# A nanobody on a strand edge: reading CDR2 substitution by substitution

The target is a DUF2187 domain-containing protein from Oenococcus, possibly one domain of a longer chain. The binder is a nanobody, numbered here by simple count along the chain.

Target: MPLKPNELAEQNSRFRVGDVLLAEPYGGLQHPITGQVERIYEHSLLIEITDNQKDDQITVTEMNHRAVVPMDSVEIIKRGPKPKKTETDDDA

Starting nanobody: QVQLQESGGGLVQAGGSLRLSCAASGSDVSDYPMGWYRQAPGKQREFVAISGLRRIIYAGSVKGRFTISRDNAKNTVYLQMNSLEPEDTAVYYCNVYDEDGNYWGQGTQVTVSA

Modelled complex:
């Protein structure tokens, strides 16, 4: 019955897996990064880095293209997959 | 389709200020993040600022000097650039992030002389 903290956080979060976000510089990074959410924790997100400034490329490679970023340091720029309405009906 | 038109670029001396505007047309962009990028000759395009739905994020090199803002009634995003330095010289591009990807303007030149 009791969910683990990260499972409860994911269930109730404003984020979802698959969201693409821009995150403020983190750790050894000098510039903001773009990443896709893989896992949602209570106060942070595991993201796969999908875009970064050239000056950070070595650091991103050393991080294996993964980062744990605070939720208060990000902006969602694309939501993960949404349900689609059926267009073939057009309510005609 | 969103179309973006930047304006406000020009030549300015170091220490000066400029205000860039980016007007969107073809669709209401109020519900999408909008931002600014720049590209100097011989360099890759780099992030400057984003006005998101929940927060504003700046590149470290411009934080404290640049301010992004929006006027949703005018479907427009602005970039106020203060304390300009020669290293800020670039073509500045506006963009909007919608569900299907990124839309870009054609850019406006900013040149900062020493």
């Amino acid at each position: 019955m009791p969910l683990k903290p990260n499972e409860l956080a994911e269930q109730n979060s404003r984020f979802r897996v698959g969201d693409v976000l821009l995150a403020e510089p983190y750790g050894g990074l000098q510039h903001p990064i773009t990443g896709q959410v893989e896992r949602i924790y209570e106060h942070s997100l595991l993201i796969e880095i999908t875009d970064n400034q050239k000056d950070d490329q070595i650091t991103v490679t050393e991080m294996n293209h993964r980062a744990v970023v605070p939720m208060d340091s990000v902006e969602i720029i694309k939501r993960g997959p949404k349900p689609k309405k059926t267009e073939t009906d057009d309510d005609a | 389709q969103v179309q973006l038109q930047e304006s406000g670029g020009g030549l300015v001396q170091a220490g000066g200020s400029l205000r860039l505007s980016c007007a969107a047309s073809g669709s209401d962009v109020s519900d999408y993040p909008m931002g600014w990028y720049r590209q100097a000759p011989g360099k890759q395009r780099e992030f400057v600022a984003i006005s998101g739905l929940r927060r504003i994020i700046y590149a470290g090199s411009v934080k404290g000097r640049f301010t992004i803002s929006r006027d949703n009634a005018k479907n427009t995003v602005y970039l106020q650039m203060n304390s300009l330095e020669p290293e800020d010289t670039a073509v500045y591009y506006c963009n909007v992030y919608d569900e299907d990807g990124n839309y870009w303007g054609q850019g406006t030149q900013v040149t900062v002389s020493a």

Every pose, contact and ranking below comes from computation; nobody has measured binding.

In the starting model, the nanobody sits across two target strands, one containing Leu22 and Ala23, the other running from Val74 to Ile77. Nearby loops supply Arg14, Glu24, Pro32, Asp72 and Ser73. Most of the contact comes from CDR2, which includes binder positions 50 to 59. Ile50 and Ile57 cover Leu22, and Arg55 forms a salt bridge with Glu24. Pro33 in CDR1 and Tyr97 in CDR3 both rest on Ile77. Each variant below is compared with the parent, the best design so far.

## Gly52→Tyr/Arg54→Gln

In the starting design, Gly52 only grazes target Glu75. Arg54 lies against target Arg14, a like charge, while its backbone hydrogen-bonds to Glu75. When Gly52→Tyr/Arg54→Gln is applied, predicted contact with the target should persist about unchanged, so the parent stays. The pose shifts: Tyr52 packs against Leu22 and Ile77, while Gln54 finds no steady partner. The new aromatic contact may simply offset what position 54 loses.

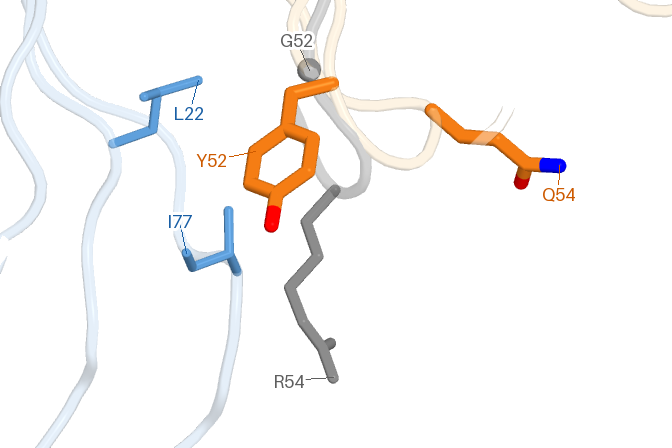
Close-up of Gly52→Tyr and Arg54→Gln, with the old side chains gray, the new ones orange and target residues Leu22 and Ile77 blue. Throughout, dashed lines are the polar contacts of just the one model drawn; a bond that most other predictions lack is treated as absent in the text.

## Ile50→Leu/Arg55→Val

Ile50 packs on Leu22. Arg55 pairs with Glu24, hydrogen-bonds to the backbone of Asp72 and lies along target residues 72 to 75. With Ile50→Leu/Arg55→Val, the association of this binder with the target seems to improve greatly in the model, and the variant becomes the parent. Leu50 touches Glu75 as well as Leu22. Val55 gives up the salt bridge but still packs on Ser73, Val74 and Glu75, with its backbone bond to Glu75 intact. Compact nonpolar side chains may suit this surface better than a long charged one, though the pair cannot be separated.

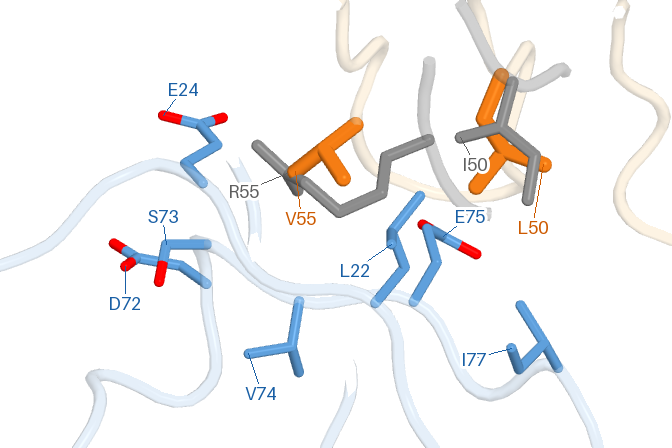
Close-up of Arg55→Val and Ile50→Leu beside target residues Leu22, Glu24, Asp72, Ser73, Val74, Glu75 and Ile77.

## Val55→Arg/Tyr97→Arg

This variant puts arginine at two places: position 55, where Val55 packs on Ser73, Val74 and Glu75, and position 97, where Tyr97 covers Ile77. Under Val55→Arg/Tyr97→Arg, the predicted affinity of this binder moves sharply downward, and the parent stays. The model gives no dependable placement, so new contacts cannot be read. One likely cost is the loss of tyrosine's aromatic ring from Ile77.

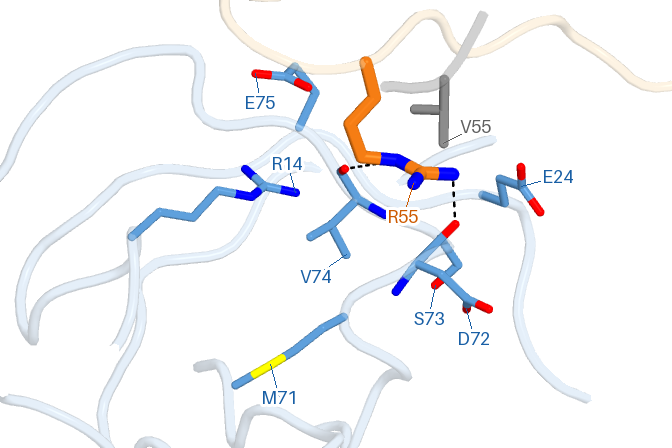
Close-up of Val55→Arg, with target residues including Arg14, Glu24, Asp72, Ser73, Val74 and Glu75.

## Val55→Tyr/Tyr97→Ala

The same two positions change again, one to a larger residue and the other to a much smaller one. When Val55→Tyr/Tyr97→Ala is applied, contact with the target should weaken severely, according to the prediction; the parent is kept. Again, no trustworthy pose emerges. Alanine leaves little side chain to cover Ile77, which may contribute, but the bulk of Tyr55 could matter too.

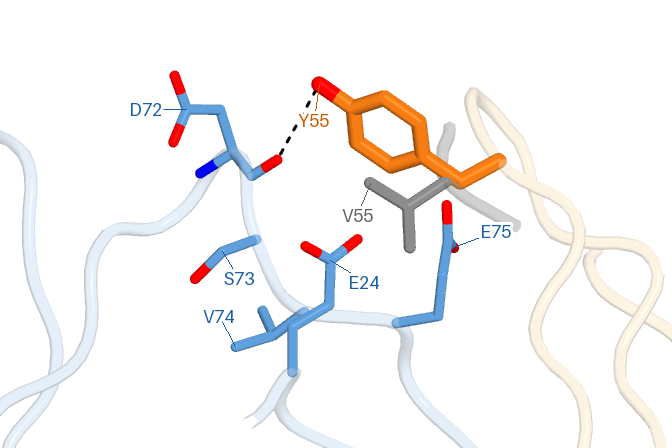
Close-up of Val55→Tyr near target residues Glu24, Asp72, Ser73, Val74 and Glu75.

## Leu53→Ser/Ile57→Leu

Leu53 meets Glu75 only through a backbone hydrogen bond. Ile57 packs on Leu22, Ala23, Glu24 and Pro32. With Leu53→Ser/Ile57→Leu, the association of this binder with the target seems to improve clearly, by prediction, and this variant is the new parent. Ser53 keeps the backbone bond and adds a side-chain hydrogen bond to Glu75. Leu57 holds Leu22 and Glu24 but drops the other two. Elsewhere, the backbones of Phe47 and Gly60 gain hydrogen bonds to Gln53 and His31. A small polar side chain plausibly suits the acidic Glu75.

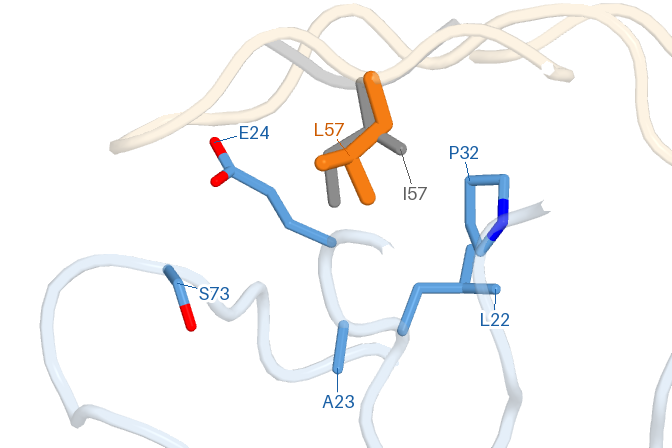
Close-up of Ile57→Leu among target residues Leu22, Ala23, Glu24, Pro32 and Ser73.

## Arg54→Ile/Leu57→Met

Arg54 still lies against Arg14, with its backbone bonded to Glu75, and Leu57 covers Leu22 and Glu24. Under Arg54→Ile/Leu57→Met, the modelled affinity of this binder moves far downward, so the parent stands. Yet Ile54 packs on Arg14 and Asp72 and keeps the backbone bond, while Met57 reaches Leu22, Ala23, Glu24 and Val74. Only Phe47's bond to Gln53 disappears. These contacts do not explain so large a drop.

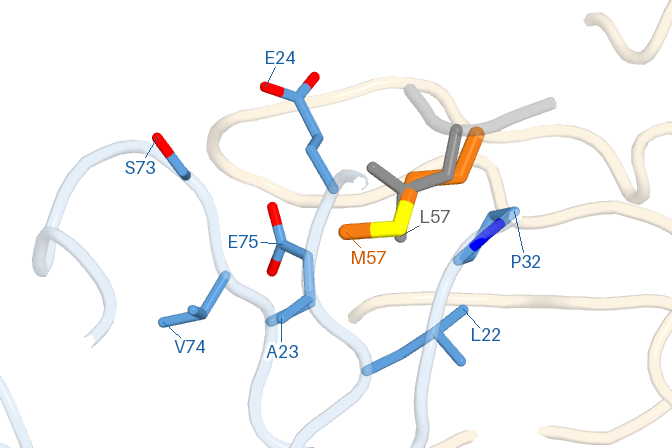
Close-up of Leu57→Met, with target residues including Leu22, Ala23, Glu24, Pro32, Val74 and Glu75.

## Leu50→Pro/Ser53→Asn

Leu50 packs on Leu22 and Glu75; Ser53 hydrogen-bonds to Glu75 through both backbone and side chain. When Leu50→Pro/Ser53→Asn is applied, contact with the target should weaken greatly, the model predicts, and the parent remains. The binding position is too uncertain to describe. Proline is smaller than leucine and may cover less of Leu22.

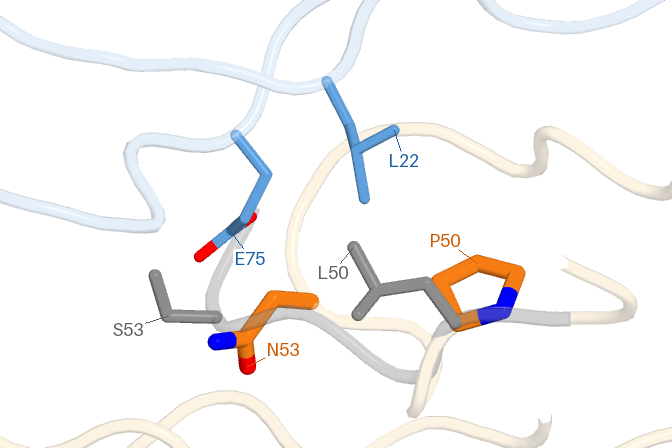
Close-up of Leu50→Pro and Ser53→Asn, with the variant laid onto the parent's pose and target residues Leu22 and Glu75 drawn.

## Gly52→Leu/Ser53→Lys

Gly52 makes only slight contact with Glu75, while Ser53 bonds to it twice. With Gly52→Leu/Ser53→Lys, the association of this binder with the target seems to deteriorate, by a plain margin in the prediction, and the parent is retained. The pose moves, and neither new residue keeps a steady contact. Lysine is opposite in charge to Glu75, but that attraction apparently does not replace serine's bonds.

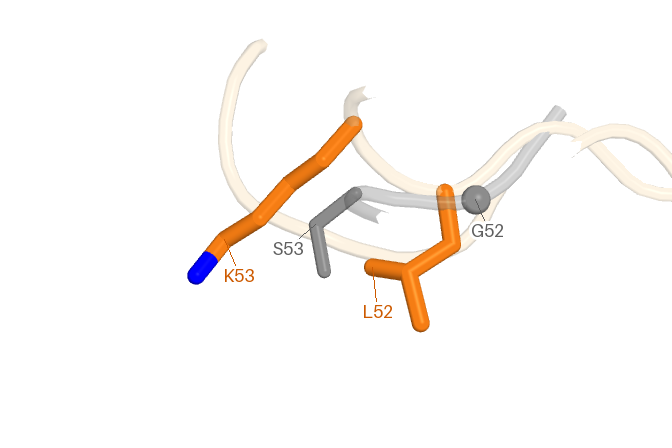
Close-up of Ser53→Lys and Gly52→Leu, with the old binder laid onto the new pose and no target residue near enough to be drawn.

## Arg54→Lys/Tyr97→Gln

Here Arg54, beside Arg14, keeps its charge but changes shape, and Tyr97 on Ile77 becomes polar and non-aromatic. Under Arg54→Lys/Tyr97→Gln, the expected affinity of this binder moves steeply downward; the parent does not change. No reliable pose shows where the new side chains go. Glutamine probably makes a poorer partner than tyrosine for nonpolar Ile77.

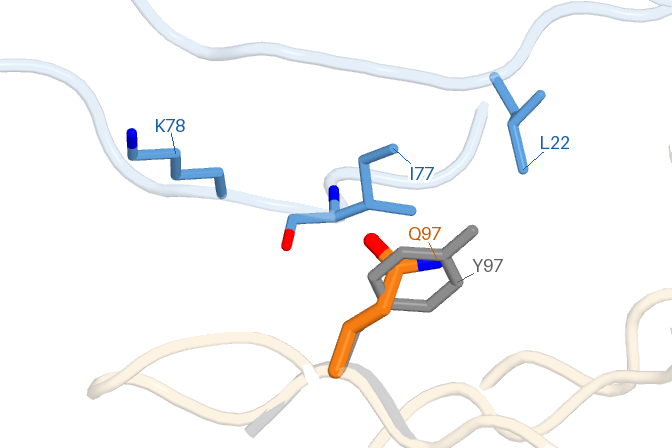
Close-up of Tyr97→Gln, with the variant laid onto the parent's pose and target residues Leu22, Ile77 and Lys78 drawn.

## Leu50→Arg/Tyr97→Asp

Leu50 covers Leu22 and touches Glu75; Tyr97 sits on Ile77. Both become charged, with opposite signs. When Leu50→Arg/Tyr97→Asp is applied, predicted contact with the target should persist nearly unchanged, and the parent stays in place. The binder settles differently: Arg50 packs on Leu22 and Pro32, while Asp97 packs on Gln53 and Lys54, forming a salt bridge with Lys54 and a hydrogen bond to its backbone. That opposite-charge pairing may pay for the lost contact with Ile77.

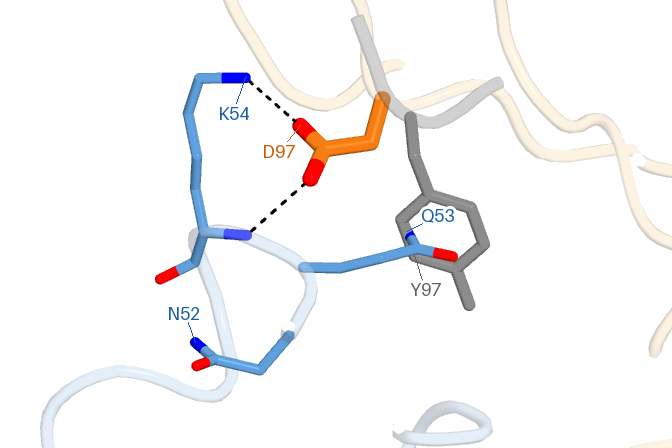
Close-up of Tyr97→Asp, with the old binder laid onto the new pose and target residues Asn52, Gln53 and Lys54 drawn.

## Pro33→Glu/Val55→Arg

In the parent, Pro33 packs on Glu75, and Val55 lies on Ser73, Val74 and Glu75. With Pro33→Glu/Val55→Arg, the association of this binder with the target seems to deteriorate badly in the computed ranking, so the parent is unchanged. The placement is not dependable enough to list contacts. Glu33 would bring a negative charge towards Glu75, a likely source of repulsion.

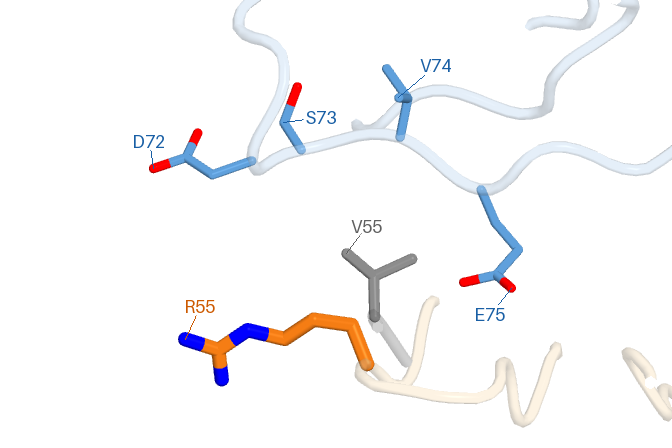
Close-up of Val55→Arg, with the variant laid onto the parent's pose and target residues Asp72, Ser73, Val74 and Glu75 drawn.

## Leu50→Phe/Arg54→Lys

Leu50's contacts are Leu22 and Glu75; Arg54's are Arg14 and, through its backbone, Glu75. Under Leu50→Phe/Arg54→Lys, the predicted affinity of this binder moves strongly downward, and the parent carries on. The model cannot place the variant with confidence. Phenylalanine is nonpolar like leucine but bulkier, so size may be the problem.

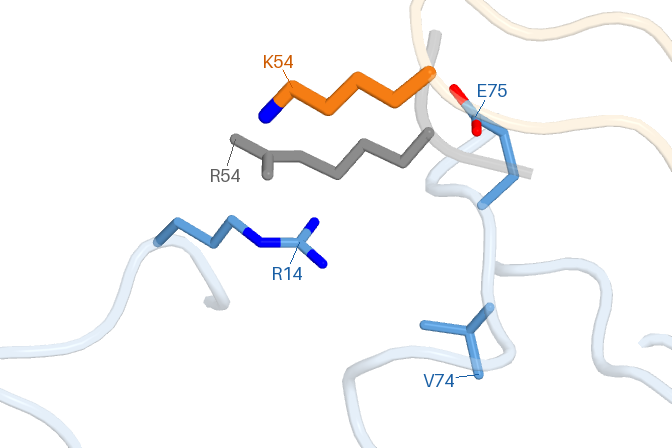
Close-up of Arg54→Lys, with the variant laid onto the parent's pose and target residues Arg14, Val74 and Glu75 drawn.

## Ser53→His/Leu57→Asn

Ser53 holds Glu75 with two hydrogen bonds, and Leu57 packs on Leu22 and Glu24. When Ser53→His/Leu57→Asn is applied, contact with the target should weaken drastically, by prediction; the parent holds its place. No firm pose is available. Asparagine's polar side chain is probably a poor match for Leu22.

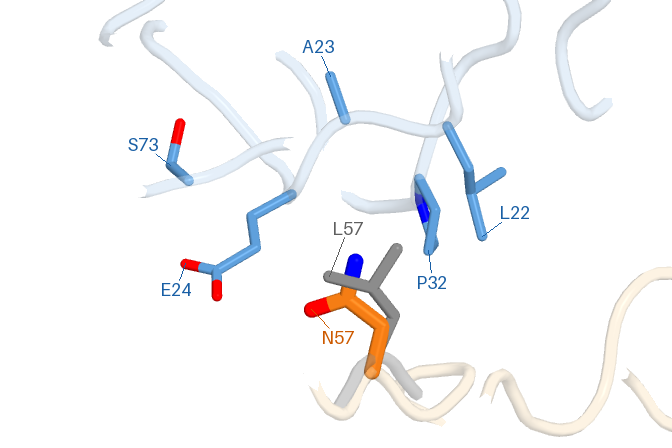
Close-up of Leu57→Asn beside target residues Leu22, Ala23, Glu24, Pro32 and Ser73.

## Leu57→Lys/Tyr97→Val

Leu57, on Leu22 and Glu24, gains a charge, while Tyr97, on Ile77, stays nonpolar but loses its ring. With Leu57→Lys/Tyr97→Val, the association of this binder with the target seems to deteriorate heavily in the model, leaving the parent as it was. Its contacts remain unresolved. Lysine could attract Glu24, but its charge probably suits Leu22 badly.

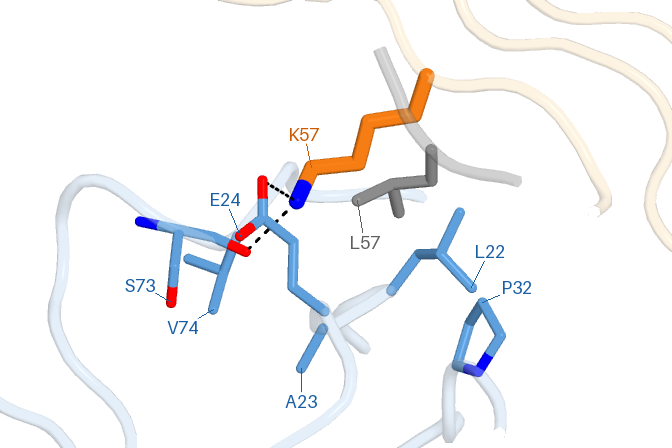
Close-up of Leu57→Lys near target residues Leu22, Ala23, Glu24, Pro32, Ser73 and Val74.

## Leu57→Ile/Ala59→Leu

Leu57 returns to the original isoleucine. Ala59, which only skims His31, Pro32 and Gln53, becomes larger. Under Leu57→Ile/Ala59→Leu, the predicted affinity of this binder moves clearly upward, and the variant becomes the parent. Ile57 packs on Leu22, Ala23, Glu24 and Pro32, and Leu59 on His31 and Gln53. Two backbone hydrogen bonds vanish, Phe47's to Gln53 and Val55's to Glu75. The added nonpolar surface may outweigh them.

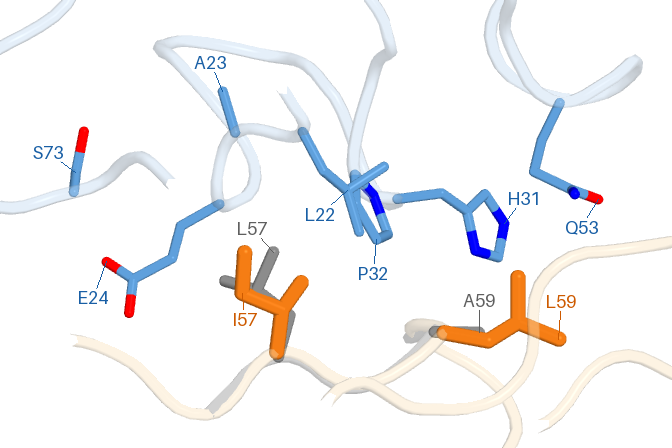
Close-up of Leu57→Ile and Ala59→Leu, with target residues including Leu22, Ala23, Glu24, His31, Pro32 and Gln53.

## Leu50→Ser/Leu59→Ile

Leu50 packs on Leu22 and Glu75, Leu59 on His31 and Gln53. When Leu50→Ser/Leu59→Ile is applied, contact with the target should weaken markedly, the prediction says, by a large margin; the parent stays. The model offers no secure pose. Serine is small and polar, so it probably covers Leu22 poorly, though Ile59 may also play a part.

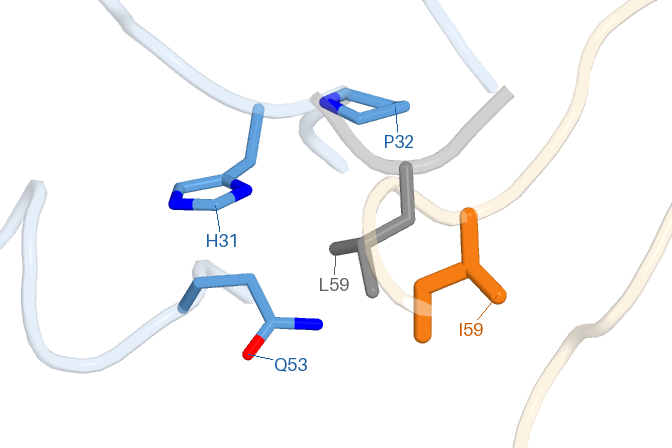
Close-up of Leu59→Ile beside target residues His31, Pro32 and Gln53.

## Ser53→Leu/Val55→Arg

Ser53 bonds twice to Glu75, and Val55 now packs on Ser73 and Val74. Both positions go back to their starting residues. With Ser53→Leu/Val55→Arg, the association of this binder with the target seems to deteriorate very substantially, by prediction, and the parent is kept. Arg55 recovers its salt bridge with Glu24, its hydrogen bond to Asp72's backbone and a backbone bond to Glu75. Leu53 keeps only the backbone bond, Pro33 leaves Glu75 and Ile57 leaves Ala23. The contacts alone do not settle why the restored salt bridge fails to compensate.

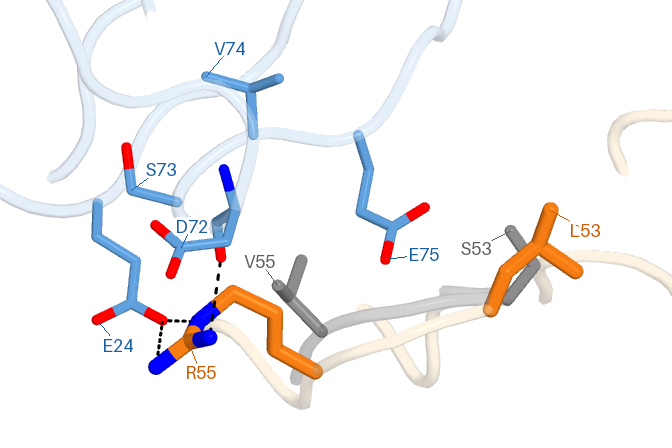
Close-up of Val55→Arg and Ser53→Leu among target residues Glu24, Asp72, Ser73, Val74 and Glu75.

## Leu50→Met/Ser53→Tyr

Leu50 covers Leu22 and Glu75, next to Ser53 with its paired bonds to Glu75. Under Leu50→Met/Ser53→Tyr, the computed affinity of this binder moves far downward, and the parent stays. Met50 adds Ile77 to its contacts, and Val55 regains packing and a backbone bond at Glu75. Tyr53 keeps only its backbone bond, however, and Pro33 lets go of Glu75. Losing serine's side-chain bond may be part of the cost.

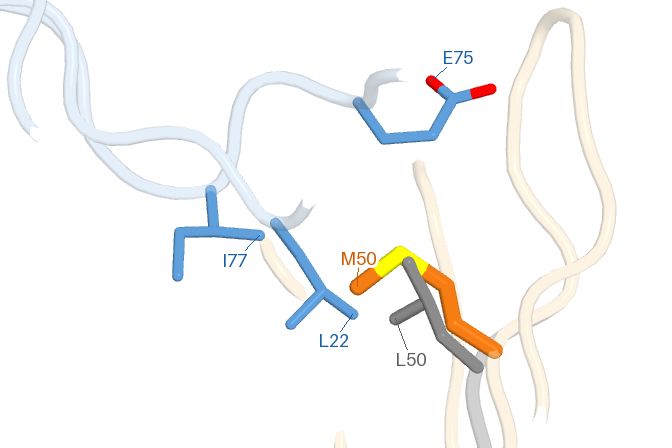
Close-up of Leu50→Met beside target residues Leu22, Glu75 and Ile77.

## The best design

The best design is the parent from Leu57→Ile/Ala59→Leu. It differs from the start by Leu50, Ser53, Val55 and Leu59, with Ile57 back to its original identity. It is predicted to be far better than the starting nanobody, and its modelled interface is confident.

Final nanobody: QVQLQESGGGLVQAGGSLRLSCAASGSDVSDYPMGWYRQAPGKQREFVALSGSRVIIYLGSVKGRFTISRDNAKNTVYLQMNSLEPEDTAVYYCNVYDEDGNYWGQGTQVTVSA

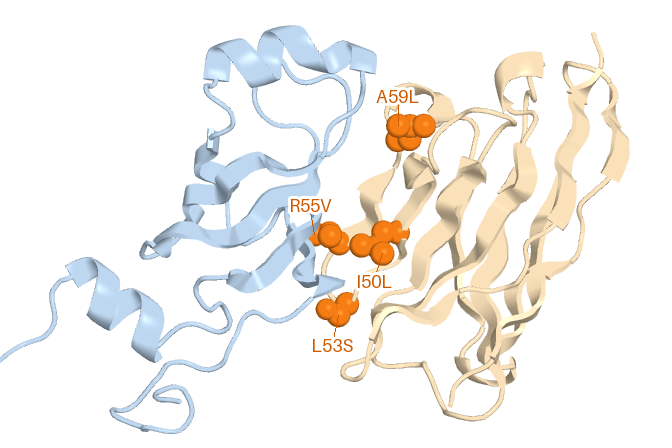
The whole final complex, with the target pale blue, the binder pale orange and the side chains that differ from the start shown as orange spheres.

## What this target wants from a binder

The predictions favor a CDR2 that lays modest nonpolar side chains over Leu22 and its neighbors. Leucine at position 50 and isoleucine or leucine at 57 serve best here; polar, charged or differently shaped replacements mostly rank far lower. Leucine at 59 looks useful against His31 and Gln53.

At 53, the predictions favor serine, whose small polar side chain can bond to Glu75. At 55 they favor valine: arginine fares far worse with every partner tried, despite its possible salt bridge with Glu24. Arginine at 54 is best left alone, even beside Arg14, since lysine and isoleucine both appear in much weaker variants.

Tyrosine at 97 suits Ile77. Aspartate holds level only in a shifted pose, alongside Arg50. Proline at 33 also looks worth keeping, and a negative charge there is a risk near Glu75.

Because the substitutions came in pairs, these position-by-position lessons remain inferences. The safest reading is to avoid trading snug nonpolar cover for charge or bulk, and not to count on a new salt bridge to repay the loss.